The target is a single-stranded DNA-binding protein from Bacteroidota: MNTLRNSVRLFGNVGQDPEIKTLENGNKLAKFSLATTEKFRDSKGEITEETTWHNLVVWGKQADTIEKYVKKGEKLLIEGRLTNRSYEAKDGTKKYITEIVVNEFLFAGLPKNKLNNEENVVAESDLPF

The starting binder is a 63-residue miniprotein: GDDELREFMRFVRELLRRHLNGNSRRFELFEALAREYWRELYDEYSLEEFKELMKEYVKRLNQ

Backbone model:
Amino acid sequence: MNTLRNSVRLFGNVGQDPEIKTLENGNKLAKFSLATTEKFRDSKGEITEETTWHNLVVWGKQADTIEKYVKKGEKLLIEGRLTNRSYEAKDGTKKYITEIVVNEFLFAGLPKNKLNNEENVVAESDLPF
Amino acid sequence: GDDELREFMRFVRELLRRHLNGNSRRFELFEALAREYWRELYDEYSLEEFKELMKEYVKRLNQ
Repeated sequence: MNTLRNSVRLFGNVGQDPEIKTLENGNKLAKFSLATTEKFRDSKGEITEETTWHNLVVWGKQADTIEKYVKKGEKLLIEGRLTNRSYEAKDGTKKYITEIVVNEFLFAGLPKNKLNNEENVVAESDLPF
Repeated sequence: GDDELREFMRFVRELLRRHLNGNSRRFELFEALAREYWRELYDEYSLEEFKELMKEYVKRLNQ
């Protein structure tokens, strides 16, 4: 069950093929972005879309699954927790990054061959990647 | 309506017990996903078609 203190649920599309790293201790890490797109009515009354980008981090055995099966455009439903960290950029300035450490995920696309041709179209022209 | 959604979700939960038992987080995520797709598509598919779609989807989760 998700903790009340720090829980995030996101439903969206993978922005780039995941970056995989294996650390010196053998632990595996997968990093990728997830785009969530929401529709809303703007001040002129027209429907617009807002896309939010999220940085996801997956550790361990789940990173193996990400490496094998997740590509750009894949639709995922995830549950995880927020983390914030900082680092020093090359120019000496302090930068901040928010990452979501994934606790659990599902492949969220319905079987594409039988249900929905629209997913094939949406992955190319309508997403902000 | 509401009665069909209840029957669909009962079916989904039974399907999940058979295939995802022991992983409560995945169970909860799949349940939420099934409910969301019902809301989006219920007027395009019959209840029996939805049940078949969920059977196919769960098979893919176990791969």

The binder's second helix lies across target strands bearing Arg9, Phe11, Leu77, Glu79 and Glu104 to Phe107. Its third helix meets the stretch that follows, from the target's Phe107 to Leu115. All structures and effects described here come from prediction, and none from measurement. Each design is compared with the parent sequence, the best one up to that point.

## Design 1

The mutations are Glu28→Lys + Leu33→Phe + Glu56→Lys. Glu28 has no lasting contact with the target, Leu33 rests against its Phe11 and Ala108, and Glu56 forms a salt bridge with its Lys114. If these mutations are made, the binder is predicted to bind worse, and the parent stays. The variant cannot be placed reliably, so its contacts are unknown. Crowding at position 33 or repulsion between Lys56 and Lys114 could be responsible.

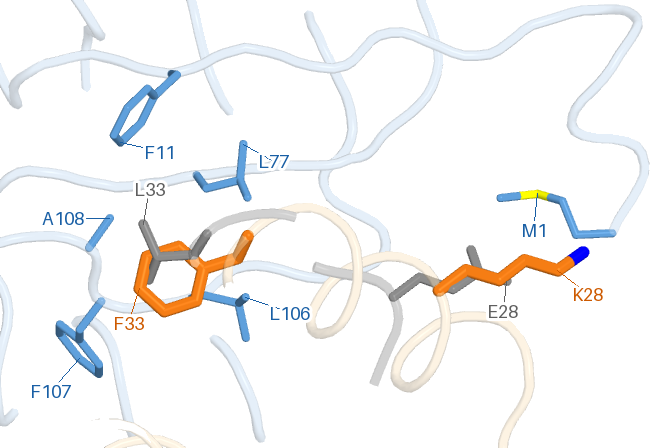
Leu33→Phe and Glu28→Lys with target Phe11, Leu77, Leu106 and Ala108; old side chains are gray, new ones orange and target residues blue. Only one of the repeated predictions is pictured each time, with dashes for its possible hydrogen bonds; the text goes by what most predictions agree on, which may be fewer bonds.

## Design 2

Tyr57→Arg replaces a third-helix ring that hydrogen-bonds to the backbone of target Phe107 and lies against Phe107, Ala108 and Pro111. With this mutation, the binder is predicted to grip the target far better, and it becomes the parent. Arg57 bonds to the backbone of both Phe107 and Gly109, probably because its guanidinium group can serve several carbonyl oxygens at once. The binder also repositions: its Leu41 reaches target Leu110, its Glu44 and Glu49 engage Lys114, and its Tyr45 leaves Leu115.

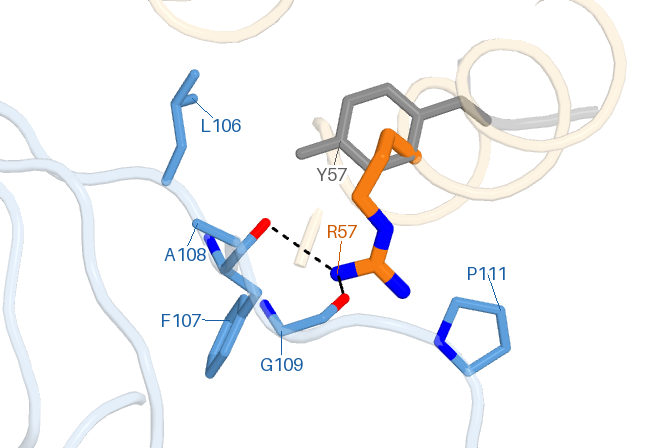
Tyr57→Arg with target Phe107, Ala108, Gly109 and Pro111.

## Design 3

In Glu36→Leu + Glu49→Gln + Glu52→Ile, the three glutamates respectively touch target Phe11, pair with Lys114 and lean on Leu115. With these mutations in place, predicted binding rises, and all three are carried forward. Leu36 covers Leu77 as well as Phe11, while Gln49 and Ile52 only graze the target around Leu115. Replacing a carboxylate with a hydrocarbon on a nonpolar patch is a plausible source of the gain, although no mutation is tested separately.

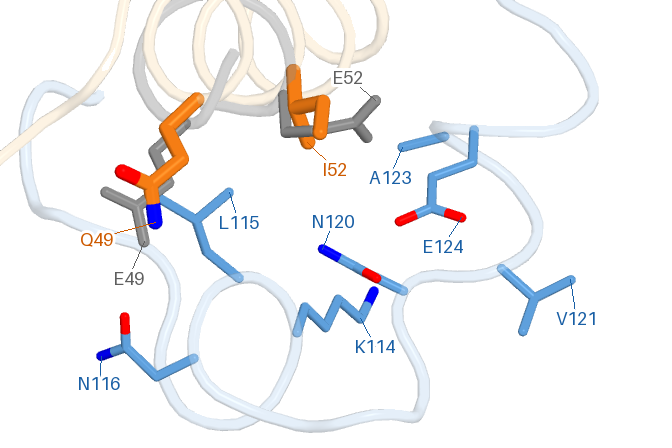
Glu52→Ile and Glu49→Gln with target Lys114, Leu115 and Asn120.

## Design 4

Ala32→Gln lengthens a second-helix residue that sits against target Arg9. This variant is expected to bind about as tightly as the parent, which is retained. Gln32 keeps the contact and adds a hydrogen bond to Arg9. That bond may do little more than replace those both groups would make with water.

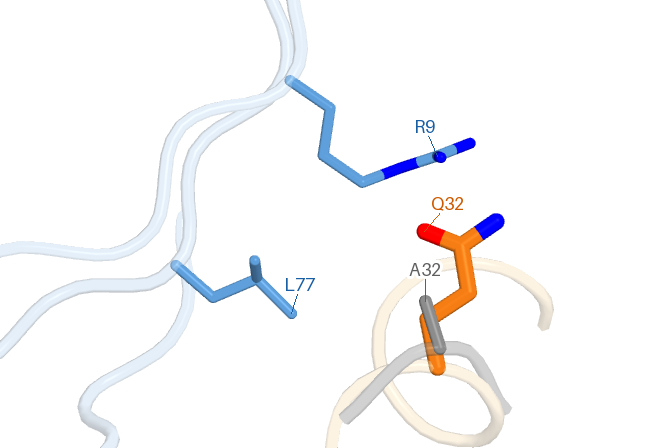
Ala32→Gln with target Arg9 and Leu77.

## Design 5

Leu5→Tyr alters a first-helix position that does not regularly meet the target. Carrying this mutation, the binder is predicted to bind like the parent, and it is not adopted. Tyr5 also stays clear of the interface, so the larger ring presumably has nothing to recognize.

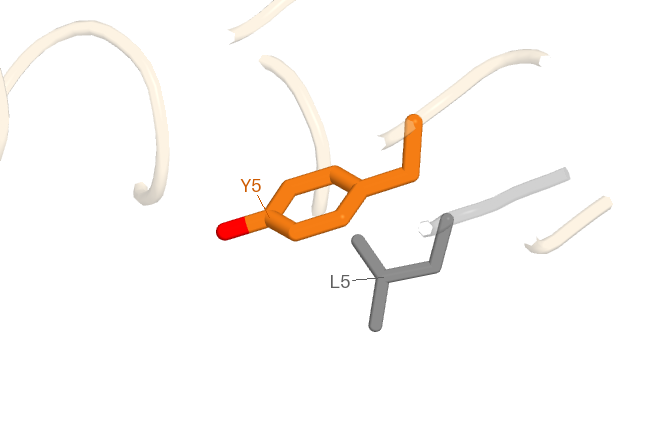
Leu5→Tyr, with no target residue near enough to draw.

## Design 6

Leu5→Phe + Glu48→Arg + Leu53→Val changes two residues away from the interface and one, Leu53, that nestles among target Leu110, Pro111 and Leu115. If these mutations are made, modelled binding is weaker, and the parent stays. Phe5 remains out of contact, Arg48 meets target Glu119, and Val53 keeps only Pro111. The shorter valine's loss of both leucines is the likeliest cause, though it is not isolated.

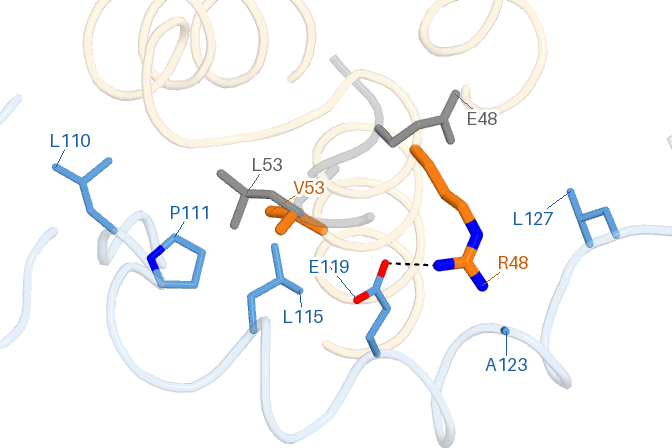
Glu48→Arg and Leu53→Val with target Leu110, Pro111, Leu115 and Glu119.

## Design 7

Asn23→Lys affects a binder loop residue that just brushes target Glu104. With this mutation, the predicted grip is about the same, and the parent is kept. The binder settles differently, but Lys23 finds no consistent partner. A positive charge near a glutamate evidently need not produce a salt bridge.

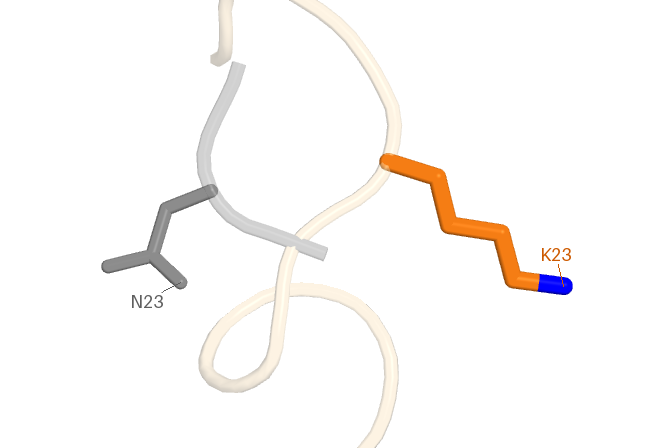
Asn23→Lys, with the old binder laid onto the new pose and no target residue near enough to draw.

## Design 8

The mutations are Phe11→Met + Leu53→Val + Arg60→Leu. The binder's Phe11 touches the target's terminal Phe129, Leu53 contacts Leu110, Pro111 and Leu115, and Arg60 lies along Phe107. With these mutations in place, predicted binding falls sharply, and the parent stands. The binder moves, and none of the new side chains holds on to the target. Losing three separate contacts together probably explains the size of the drop.

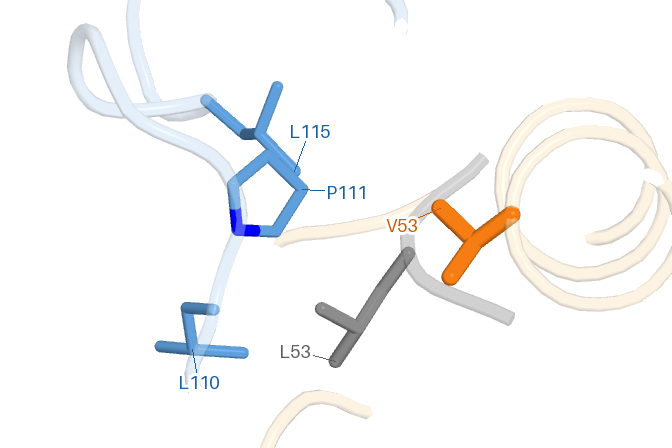
Leu53→Val with target Leu110, Pro111 and Leu115.

## Design 9

In Phe11→Ile + Lys59→His, the binder gives up the ring that meets target Phe129 and a lysine that skims Val122. The variant is predicted to bind less tightly than the parent and is set aside. Neither new residue maintains a target contact. Both designs lacking the binder's Phe11 fare worse, suggesting that the ring helps at the interface or within the fold, but both contain other mutations.

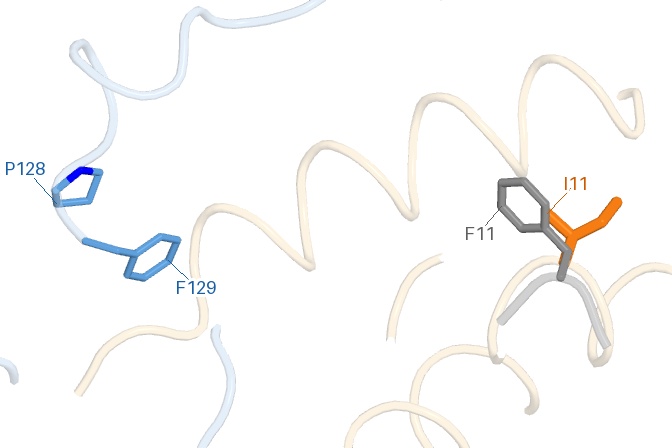
Binder Phe11→Ile with target Pro128 and Phe129.

## Design 10

The mutations are Leu41→Gly + Leu53→Phe + Glu56→Leu. Leu41 touches target Leu110, Leu53 sits among Leu110, Pro111 and Leu115, and Glu56 has no regular partner in this parent. Carrying all three, the binder is expected to bind like the parent, which remains in place. Gly41 loses its contact, Phe53 keeps all of its own, and Leu56 reaches Pro111 and Lys114. Gains and losses may cancel. Unlike valine, phenylalanine appears long enough to span the site at position 53.

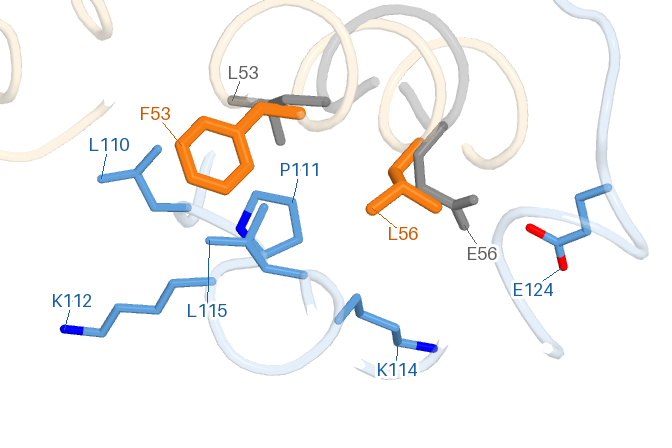
Leu53→Phe and Glu56→Leu with target Leu110, Pro111, Lys114 and Leu115.

## Design 11

In Phe30→Val + Glu40→Trp + Glu48→Arg, Phe30 rests on target Leu106, Glu40 lies at the edge of target Phe11, and Glu48 is free. If these mutations are made, the binder is predicted to bind far worse, so the parent stays. No dependable arrangement of the complex emerges. Valine might leave a gap over Leu106, or tryptophan might be too bulky, but there are no contacts to settle the matter.

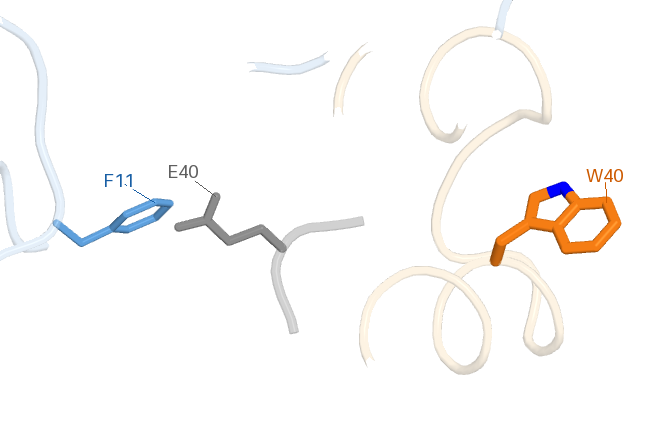
Glu40→Trp with target Phe11, the variant laid onto the earlier design's pose.

## Design 12

Glu14→Asp shortens a first-helix side chain that touches target Phe129. With this mutation, the modelled grip is about the same, and the parent is retained. Asp14 no longer reaches Phe129, which suggests that this contact with the end of the target chain contributes little.

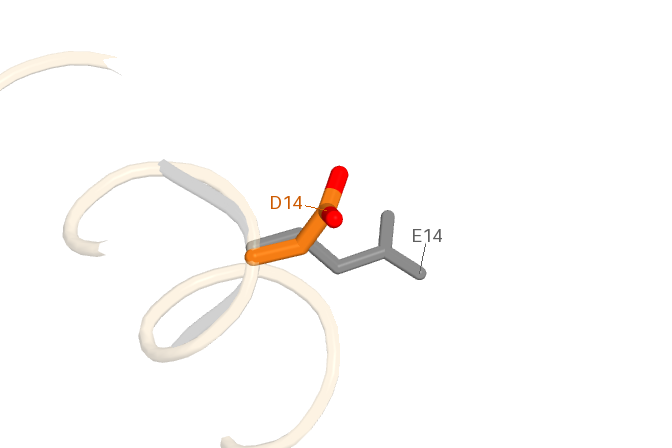
Glu14→Asp, with the old binder laid onto the new pose and no target residue near enough to draw.

## Design 13

Glu40→Asp + Tyr45→Leu changes a residue that grazes target Phe11 and a loop residue that, in this parent, lies against Leu115. With both mutations in place, predicted binding rises, and the variant becomes the parent. Asp40 and Leu45 keep the same partners. Meanwhile the binder's Gln49 gains a hydrogen bond to the backbone of Leu115, and its Glu56 lies against Lys114. The smaller leucine may let this target segment seat more closely, although Asp40 could share the credit.

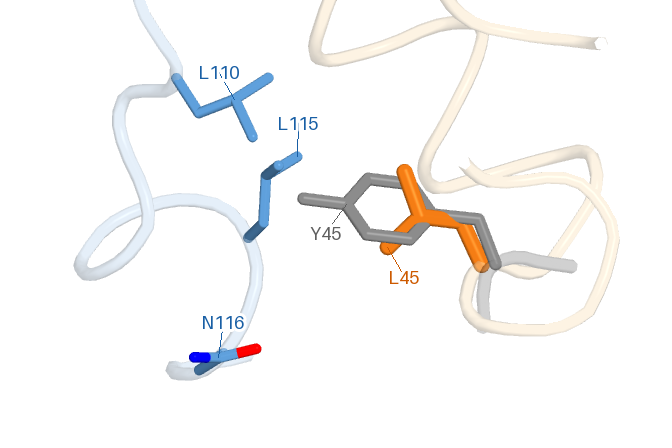
Tyr45→Leu with target Leu110, Leu115 and Asn116.

## Design 14

Of the residues replaced in Glu31→Val + Leu41→Asn + Glu48→Arg, only Leu41 contacts the target, at Leu110. The variant is predicted to bind about as tightly as the parent and is not kept. Val31 stays clear, while Asn41 and Arg48 make only glancing contacts. The binder's Gln49 hydrogen bond and Glu56 salt bridge disappear, but its Arg26 bonds to the backbone of target Phe105, perhaps in compensation. Once again, Leu41 seems replaceable.

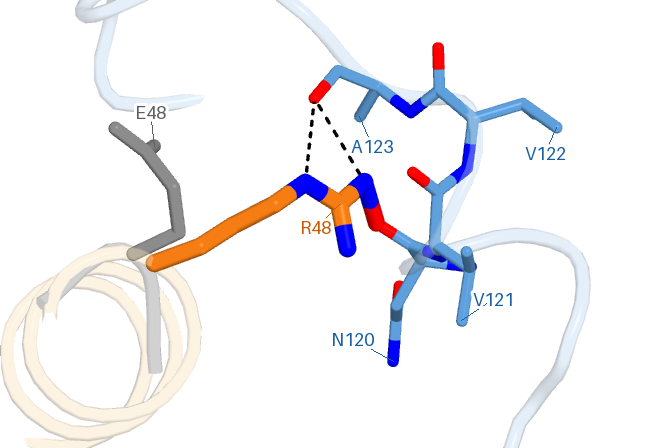
Glu48→Arg with target Asn120, Val121, Val122 and Ala123.

## Design 15

Glu48→Arg alone reverses the charge of a third-helix residue with no settled target partner. Carrying it, the binder is computed to bind like the parent, which stays. Arg48 forms a salt bridge with target Glu124. Its partner varies between designs, so this target tail is probably too mobile to reward the pairing. The result also points to other mutations as the cause of the losses in designs 6 and 11.

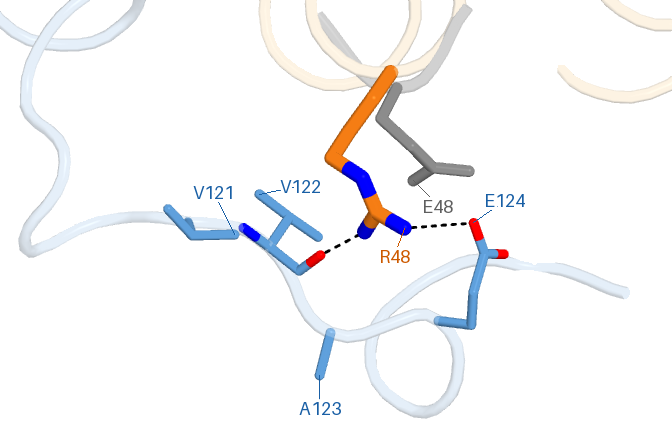
Glu48→Arg with target Val122, Ala123 and Glu124.

## Design 16

The mutations are Asp40→Ser + Leu45→Ile + Lys59→Ile. Asp40 borders target Phe11, Leu45 rests against Leu115, and Lys59 now touches Phe129. If these mutations are made, predicted binding is far weaker, and the parent stands. Ser40 meets Phe129, Ile45 trades Leu115 for a faint contact with Val122, and Ile59 loses touch. The binder's Tyr37, Gln49 and Glu56 also lose polar links to target Gly109, Leu115 and Lys114, respectively. Isoleucine's branch near the backbone may unseat this segment, but the three effects cannot be separated.

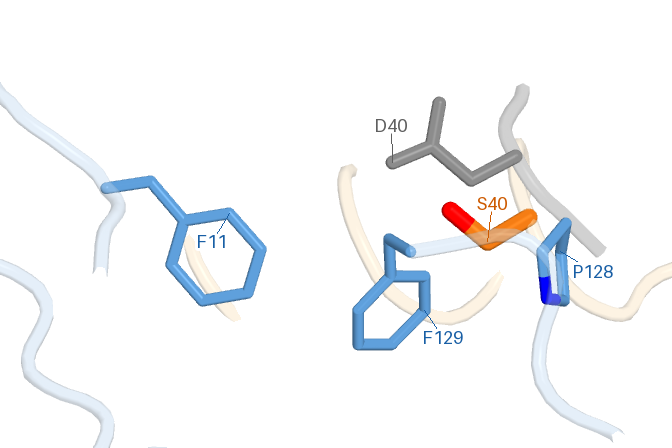
Asp40→Ser with target Phe11, Pro128 and Phe129.

## Design 17

Phe30→Met replaces the ring resting on target Leu106. With this mutation, the binder is predicted to grip about the same, and the parent is kept. Met30 preserves the contact, suggesting that a long nonpolar side chain suffices without being aromatic.

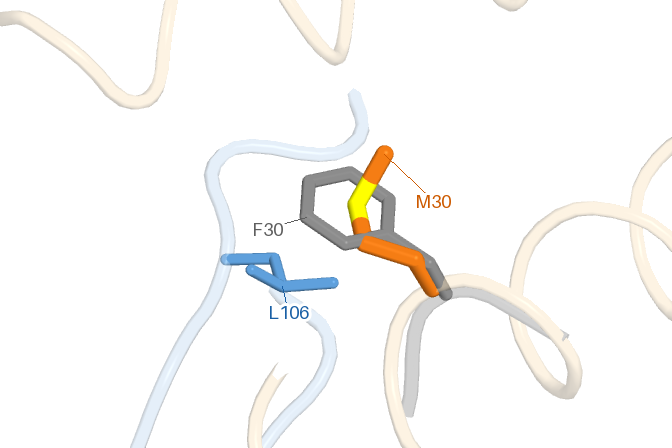
Phe30→Met with target Leu106.

## What the target favors

The best design overall is design 13, which is predicted to bind far better than the starting binder and has a confidently modelled interface. It carries Glu36→Leu + Glu40→Asp + Tyr45→Leu + Glu49→Gln + Glu52→Ile + Tyr57→Arg.

Its sequence is: GDDELREFMRFVRELLRRHLNGNSRRFELFEALARLYWRDLYDELSLEQFKILMKERVKRLNQ

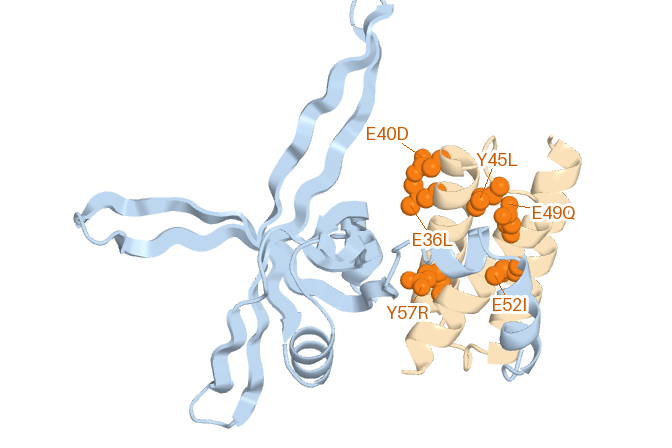
The whole final complex, with the target pale blue, the binder pale orange and side chains that differ from the start as orange spheres.

The predictions favor a nonpolar second-helix face on the target's strands. Binder Leu29, Leu33 and Leu36, with phenylalanine or methionine at position 30, together cover target Phe11, Leu77 and Leu106. Alongside them, Arg25 and Arg26 pair with target Glu79 and Glu104, although neither arginine is varied here.

The clearest preference is for arginine at binder position 57, bonding to the backbone of target Phe107 and Gly109, with Tyr37 also bonding to that loop. The target's Leu110, Pro111 and Leu115 appear to suit leucine or phenylalanine at binder position 53, while leucine at 45 and glutamine at 49 hold Leu115.

The predictions counsel against shorter or beta-branched replacements at binder positions 11, 30, 45 and 53, and against tryptophan at 40 or lysine at 56, though all this evidence comes from combined mutations. An added polar bond to the target's Arg9 or acidic tail brings no predicted gain.